Side-chain replacements in a minibinder against Gar1

The site considered here on Gar1, an H/ACA RNA-protein complex protein from Caldisphaera, mixes nonpolar side chains with charged ones across a set of strands and loops. A binder has to cover the nonpolar surface while leaving each polar group either a partner or access to water. All structures and effects on binding described here come from computation, not from measurement.

The target sequence is: MYNKKGEVLLPVPSNKKLELLGKPRNIIFNYILVNIENKGLKLKINSNVYDSKFNLIGKISDIIGNVNKPYAVVKLSKDKINMNDVFFVEVKRYWNRYHKR

The starting design, a 63-residue minibinder, is: MIKELFIDGRLVEVEVPDGMTVKEMNEYVLDYLKKNGIIPDDMTQKEFEKKYKKESIYELALQ

Co-folded model of the target and the binder:
């Protein structure tokens, strides 16, 4: 769950932060195609992806589509996926000093 | 739910029962495609994935 501004209501207590990724579109074999609904987000390959209950569901495998309809391809590590859920991605805080992006 | 795939350049939609695991969905879809003559009856799950996984992932992104 997140507030009206799309912020995560349950803070991450470490040097990592969860950011909104988006809603799933389709499961294709052991991958899930997820709409990237947080367009300011800088995604990295192998970043961990979590469901709304903060369970790990997989890792970013690819980022595809066009600037208007971008998708994350997530390699699943879990066999039960709630397609009505919203997913979140882990981002690192250490780069945030002044010139890493 | 509706599962979308691309098979030889065509969008194919399969209605899959809710509550299935990923493995169960994949098996259901494979069986459906065989029964409807969309893929060969003797194609294994492994062969199906190898042939159509990339096509489905990348073509859905273009929709």
């Amino acid at each position: 769950m997140y507030n009206k501004k799309g912020e995560v209501l349950l803070p991450v207590p470490s040097n990592k932060k969860l950011e909104l990724l988006g809603k799933p579109r389709n499961i294709i074999f052991n991958y899930i195609l997820v709409n990237i609904e947080n367009k300011g987000l800088k995604l990295k390959i192998n970043s961990n992806v979590y469901d709304s209950k903060f369970n790990l569901i997989g890792k970013i495998s690819d980022i595809i589509g066009n600037v208007n309809k971008p998708y994350a391809v997530v390699k699943l590590s879990k066999d039960k996926i709630n397609m009505n859920d919203v997913f979140f991605v882990e981002v690192k805080r250490y780069w945030n000093r002044y010139h890493k992006r | 739910m509706i599962k979308e795939l691309f098979i030889d350049g065509r969008l194919v939609e399969v209605e899959v029962p809710d509550g299935m695991t990923v493995k169960e969905m994949n098996e259901y879809v494979l069986d459906y495609l065989k029964k409807n003559g969309i893929i060969p009856d003797d194609m294994t799950q492994k062969e199906f994935e190898k042939k159509y996984k990339k096509e489905s992932i990348y073509e859905l992104a273009l929709q």

Each variant is made from, and compared with, the best design so far, called the baseline.

E4L, in the binder's first strand, is predicted to impair binding. E4 forms a salt bridge with target R25 and a backbone hydrogen bond to target N26. Leucine cannot pair with the arginine's charge, a plausible cause, although the variant cannot be placed reliably on Gar1. E4 stays.

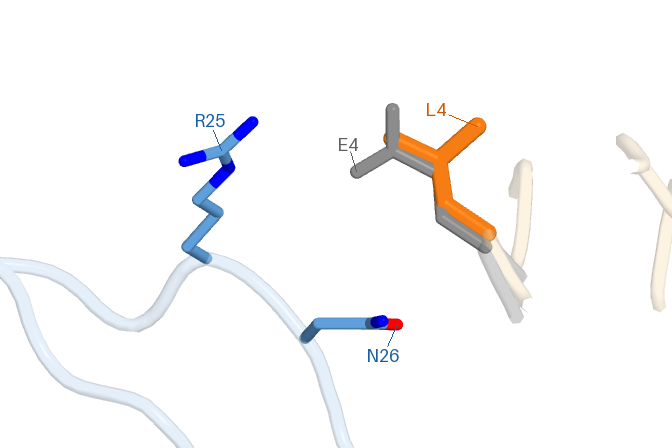
E4L near target R25 and N26, with the old side chain in gray, the new one in orange and target residues in blue. Here and below, any dashes link polar atoms that lie close in one sampled model; some don't hold up in repeat predictions, and the text doesn't count them.

With A61G, in the second helix, computed binding is essentially unchanged. Alanine rests against target I64 and Y71, whereas glycine only grazes these and nearby residues. The methyl group apparently contributes little, and the baseline stands.

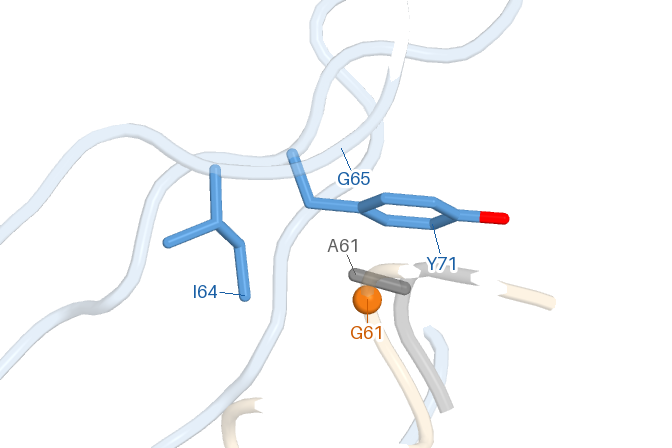
A61G beside target I64, G65 and Y71.

M1F, in the first strand, performs on a par with the baseline in silico. Phenylalanine settles against target M83, which methionine only brushes, but binder V22 leaves target I27 and binder L60 loses its backbone hydrogen bond to target R25. These changes may cancel, and M1 is retained.

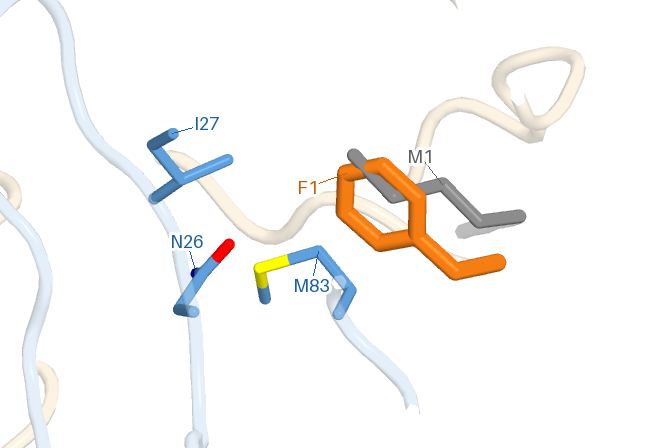
M1F with target N26, I27 and M83.

Computed binding goes down with K23D, in the first helix. The K23 backbone hydrogen-bonds to target D79, so an aspartate here would bring like charges together. Repulsion is only an inference, since the variant's bound arrangement is uncertain. The replacement is dropped.

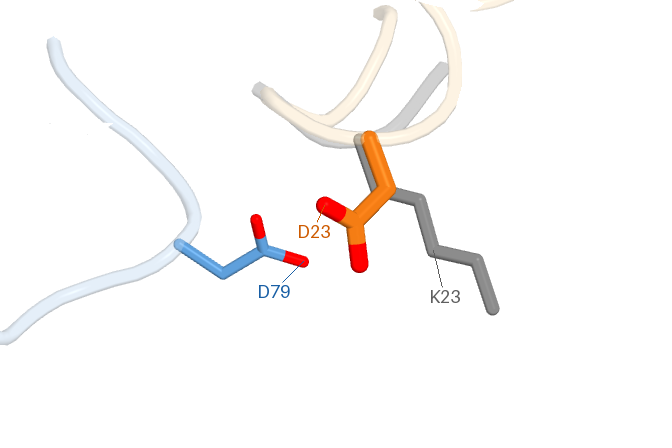
K23D near target D79.

Q45M, in the second helix, is predicted to improve binding and gives a new baseline. Both glutamine and methionine make only glancing contact with target F29. A nonpolar side chain may be a better neighbor for that ring, but the contacts themselves do not explain the gain.

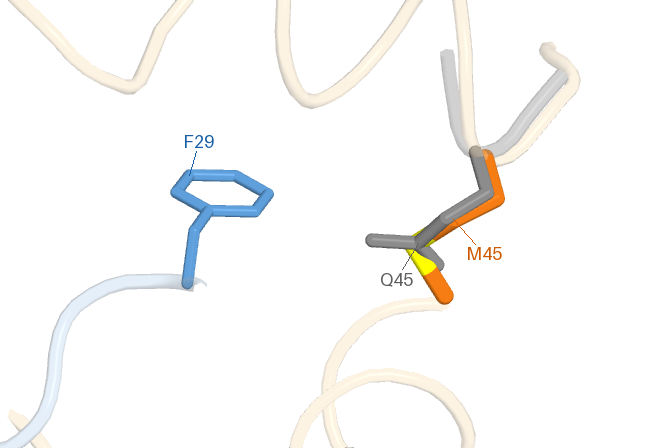
Q45M beside target F29.

The first-helix replacement N26M underperforms in silico and is set aside. Either side chain lies against target F29. Elsewhere, binder T21, V22 and K23 lose hydrogen bonds to target D79, which may outweigh new contacts with target I27, F29 and K80.

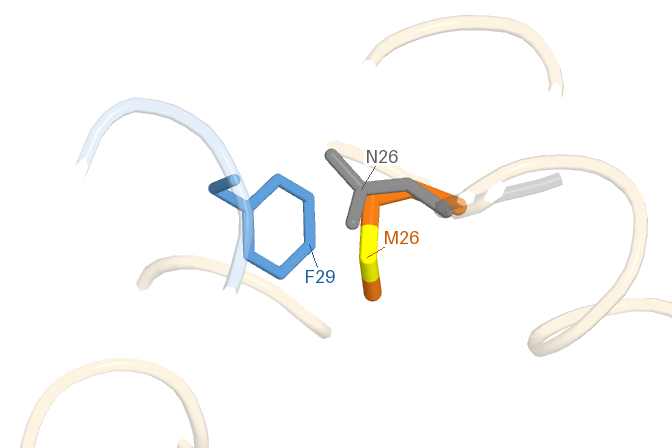
Binder N26M against target F29.

Combining E4D in the first strand, V22T in the first helix and I57L in the second lowers computed binding. The shorter D4 loses the salt bridge to target R25 and the backbone bond to target N26. T22 keeps the backbone-to-backbone bond with target D79 but lacks valine's packing against target I27 and D79, and neighboring hydrogen bonds to D79 disappear. L57 preserves the contacts with target I28, Y31 and V73. The contact losses center on positions 4 and 22, but no replacement is isolated, and none is kept.

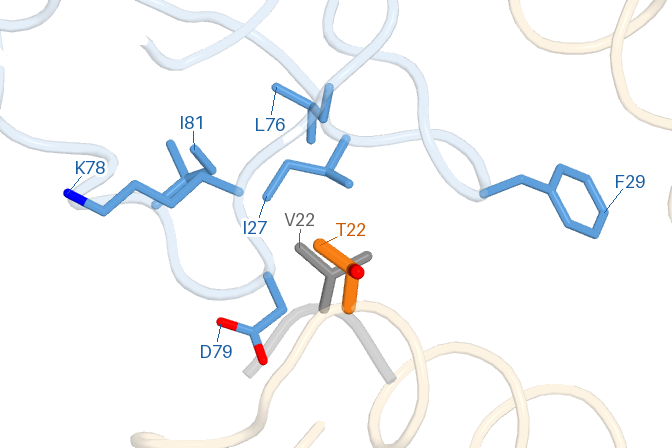
V22T among target I27, F29, L76, K78, D79 and I81.

E49N, in the second helix, is predicted to impair binding severely. E49 leans on target F29, presumably through its methylene groups, and the shorter asparagine may not reach as well. No dependable model of the variant complex is available to check this. Glutamate remains.

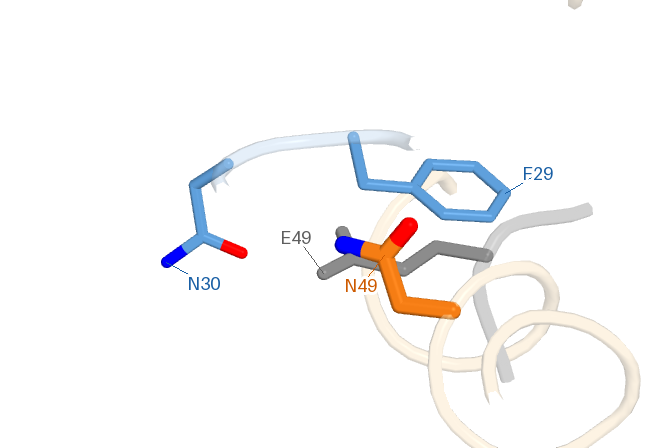
E49N near target F29 and N30.

One position earlier, F48L outperforms the baseline in silico and is carried forward. Leucine maintains the contact with target F29, and binder M45 now sits against the ring too, suggesting that the smaller residue lets its neighbor close in. Meanwhile, binder E4 exchanges its salt bridge and backbone bond for a side-chain hydrogen bond to target N26, and binder M25 leaves target I27.

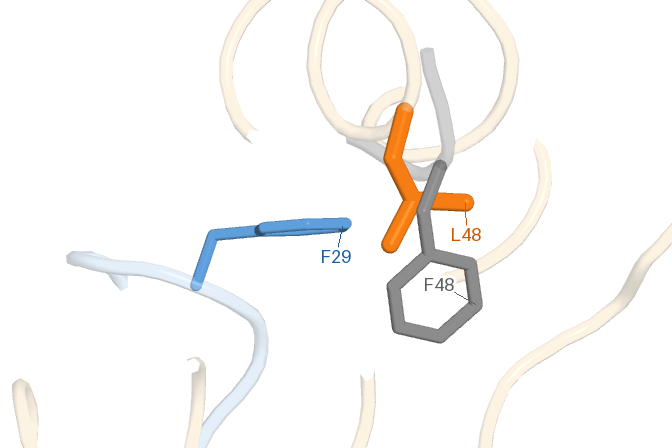
F48L against target F29.

When E49L, K53L and I57M are made together in the second helix, computed binding falls sharply. L49 still meets target F29, L53 adds target I28 to lysine's contacts with F29 and Y31, and M57 still covers target I28, Y31 and V73. The contacts thus offer no explanation. Removing two charges may leave too much nonpolar surface exposed, but the individual effects are unresolved. The baseline is unchanged.

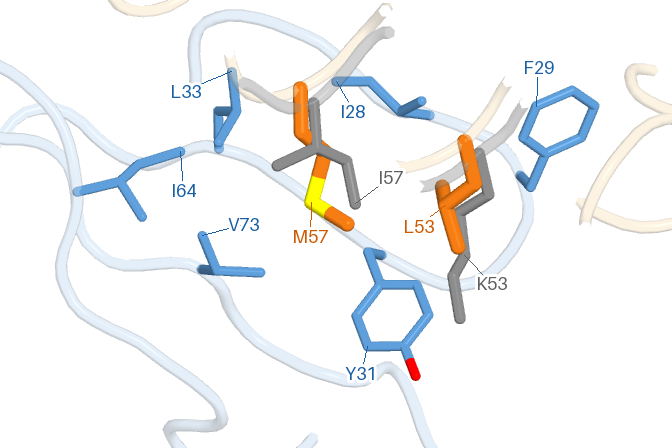
I57M and K53L with target I28, F29, Y31, L33, I64 and V73.

K3V, in the first strand, raises computed binding and joins the baseline. Lysine lies against target I27, while valine only skims target N26 and I27. However, binder E4 recovers its salt bridge to target R25 and its backbone bond to target N26, and binder M25 returns to target I27, although binder L60 loses contacts. Valine favors strand conformations, so it may help by positioning the strand.

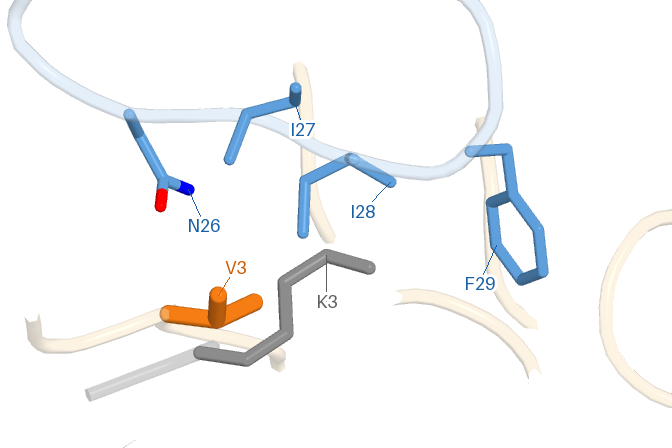
K3V alongside target N26, I27, I28 and F29.

I57L on its own has no appreciable effect on predicted binding. Leucine keeps isoleucine's contacts with target Y31 and V73 and adds target I28. This nonpolar patch seems to accept either isomer, and the baseline retains I57.

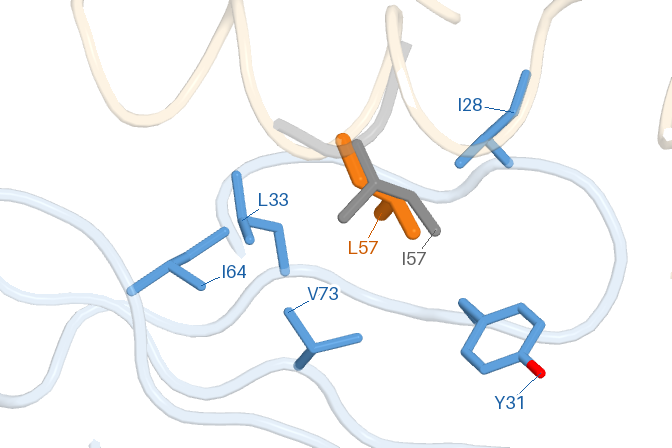
I57L facing target I28, Y31, L33, I64 and V73.

The second-helix combination M45V, L48F and Y58L underperforms by a wide margin in silico. V45 and F48 both still contact target F29. Y58 hydrogen-bonds to target D62 and rests on D62 and I64, whereas L58 finds no lasting partner. Losing the tyrosine is a plausible cause, but L48F also reverses an earlier gain and M45V is untested alone. All three are discarded.

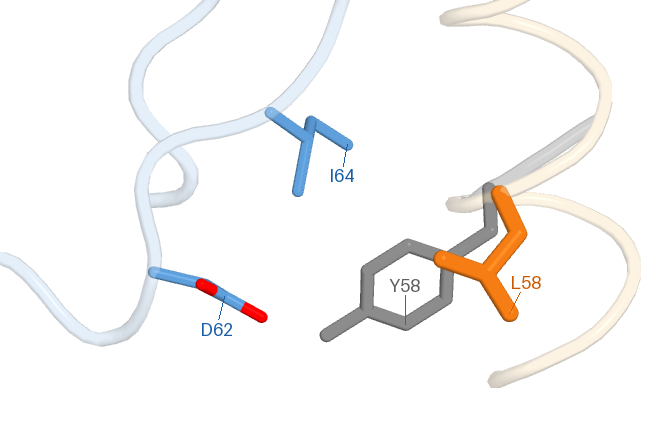
Y58L near target D62 and I64.

S56T, also in the second helix, is predicted to impair binding and is not adopted. Serine and threonine both contact target I28, and binder Q63 gains a backbone hydrogen bond to target K69. Nothing in these contacts accounts for the decline.

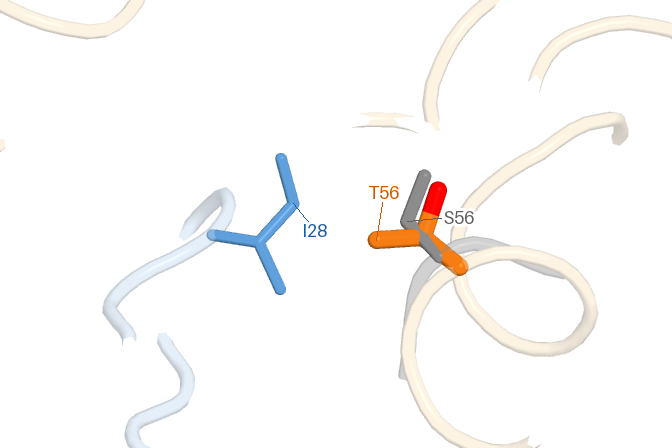
S56T beside target I28.

With K23Y, L48F and S56R together, computed binding drops steeply. In the baseline, the K23 backbone bonds to target D79, L48 contacts target F29 and S56 contacts target I28. All three new side chains are bulkier and might crowd the interface, but the variant's placement is too uncertain to assign a cause. None is retained.

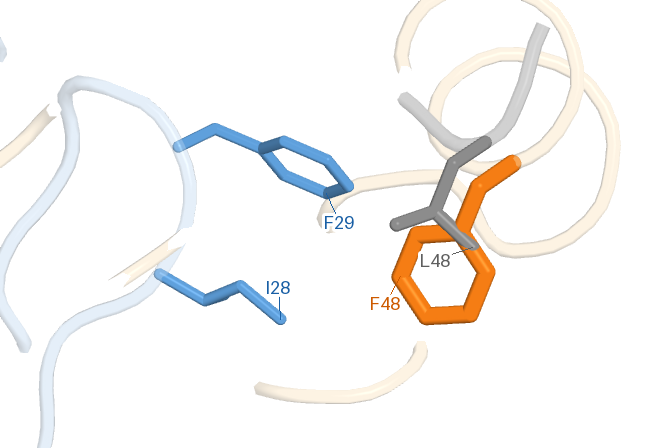
L48F with target I28 and F29.

A variant carrying M20L, in the loop before the first helix, along with S56T and I57L outperforms the baseline in silico and replaces it. M20 has no persistent target contact, whereas L20 brushes target K80, to which the backbone of binder G19 now hydrogen-bonds. T56 touches target I28 more lightly than serine does, and L57 shifts from target Y31 and V73 to L33. Binder V3 and L5 engage target I27 and I28, respectively, while binder T21 releases target D79 and V22 leaves target I27. On the same baseline, S56T alone is unfavorable and I57L alone is neutral, so the gain may come from M20L or from the combination.

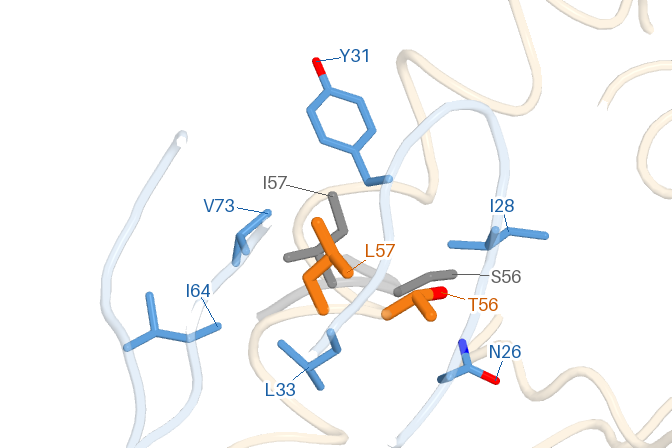
I57L and S56T among target N26, I28, Y31, L33, I64 and V73.

E59M, in the second helix, leaves computed binding about level. Neither side chain holds a contact with Gar1, which probably explains the indifference. Binder residues 21 to 23 regain contacts with target D79, while V3 loses target I27. E59 is kept.

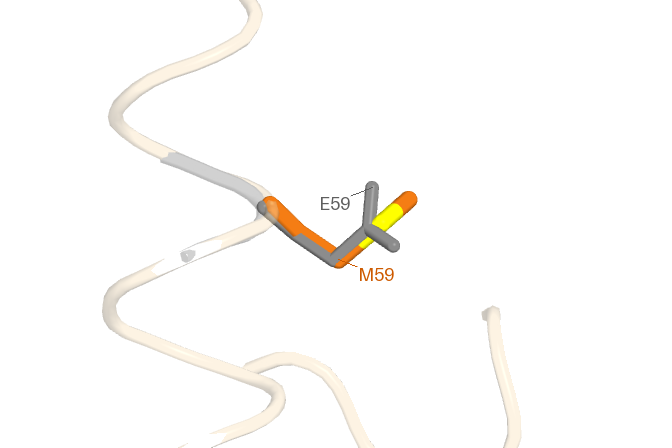
E59M, with no target residue close enough to be drawn.

The best design overall carries K3V, M20L, Q45M, F48L, S56T and I57L. It is predicted to bind far better than the starting design, and its interface is modelled with confidence.

Its sequence is: MIVELFIDGRLVEVEVPDGLTVKEMNEYVLDYLKKNGIIPDDMTMKELEKKYKKETLYELALQ

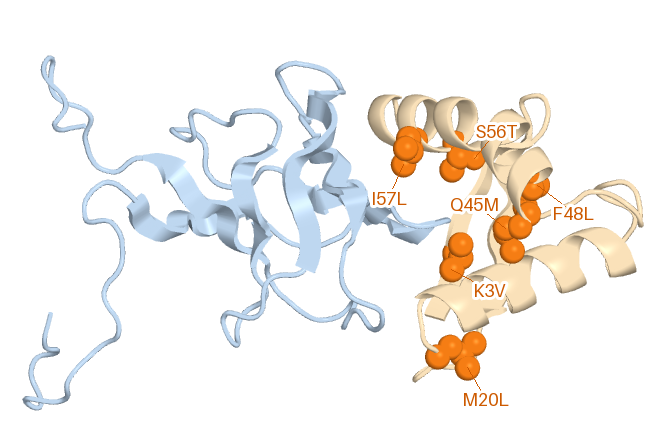
The final complex, with the target in pale blue, the binder in pale orange and side chains that differ from the start as orange spheres.

The predictions favor a binder that surrounds target F29. Methionine at binder position 45 and leucine at 48 each help as single replacements, and binder N26, E49 and K53 complete the setting, with N26 also hydrogen-bonding to the F29 backbone. Along target R25 to I28, the preferred binder strand has valine at 3, a glutamate at 4 that reaches R25, and nonpolar packing from L5, supported by M25 of the first helix. Binder Y58 supplies a hydroxyl for target D62 and a ring for target I64, while a branched aliphatic residue at 57 covers the adjacent nonpolar patch. The backbones of binder G19 and V22 hold the target loop at K80 and D79.

The predictions disfavor aspartate at binder position 23, near target D79, as well as asparagine at 49 and methionine at 26. They also argue against adding nonpolar character indiscriminately: leucine fares poorly at 4, and so do combinations that place it at 49 and 53 or at 58. Threonine at 56 is favored only in the company of L20 and L57, and the replacements tried at 1, 59 and 61 make little difference to computed binding.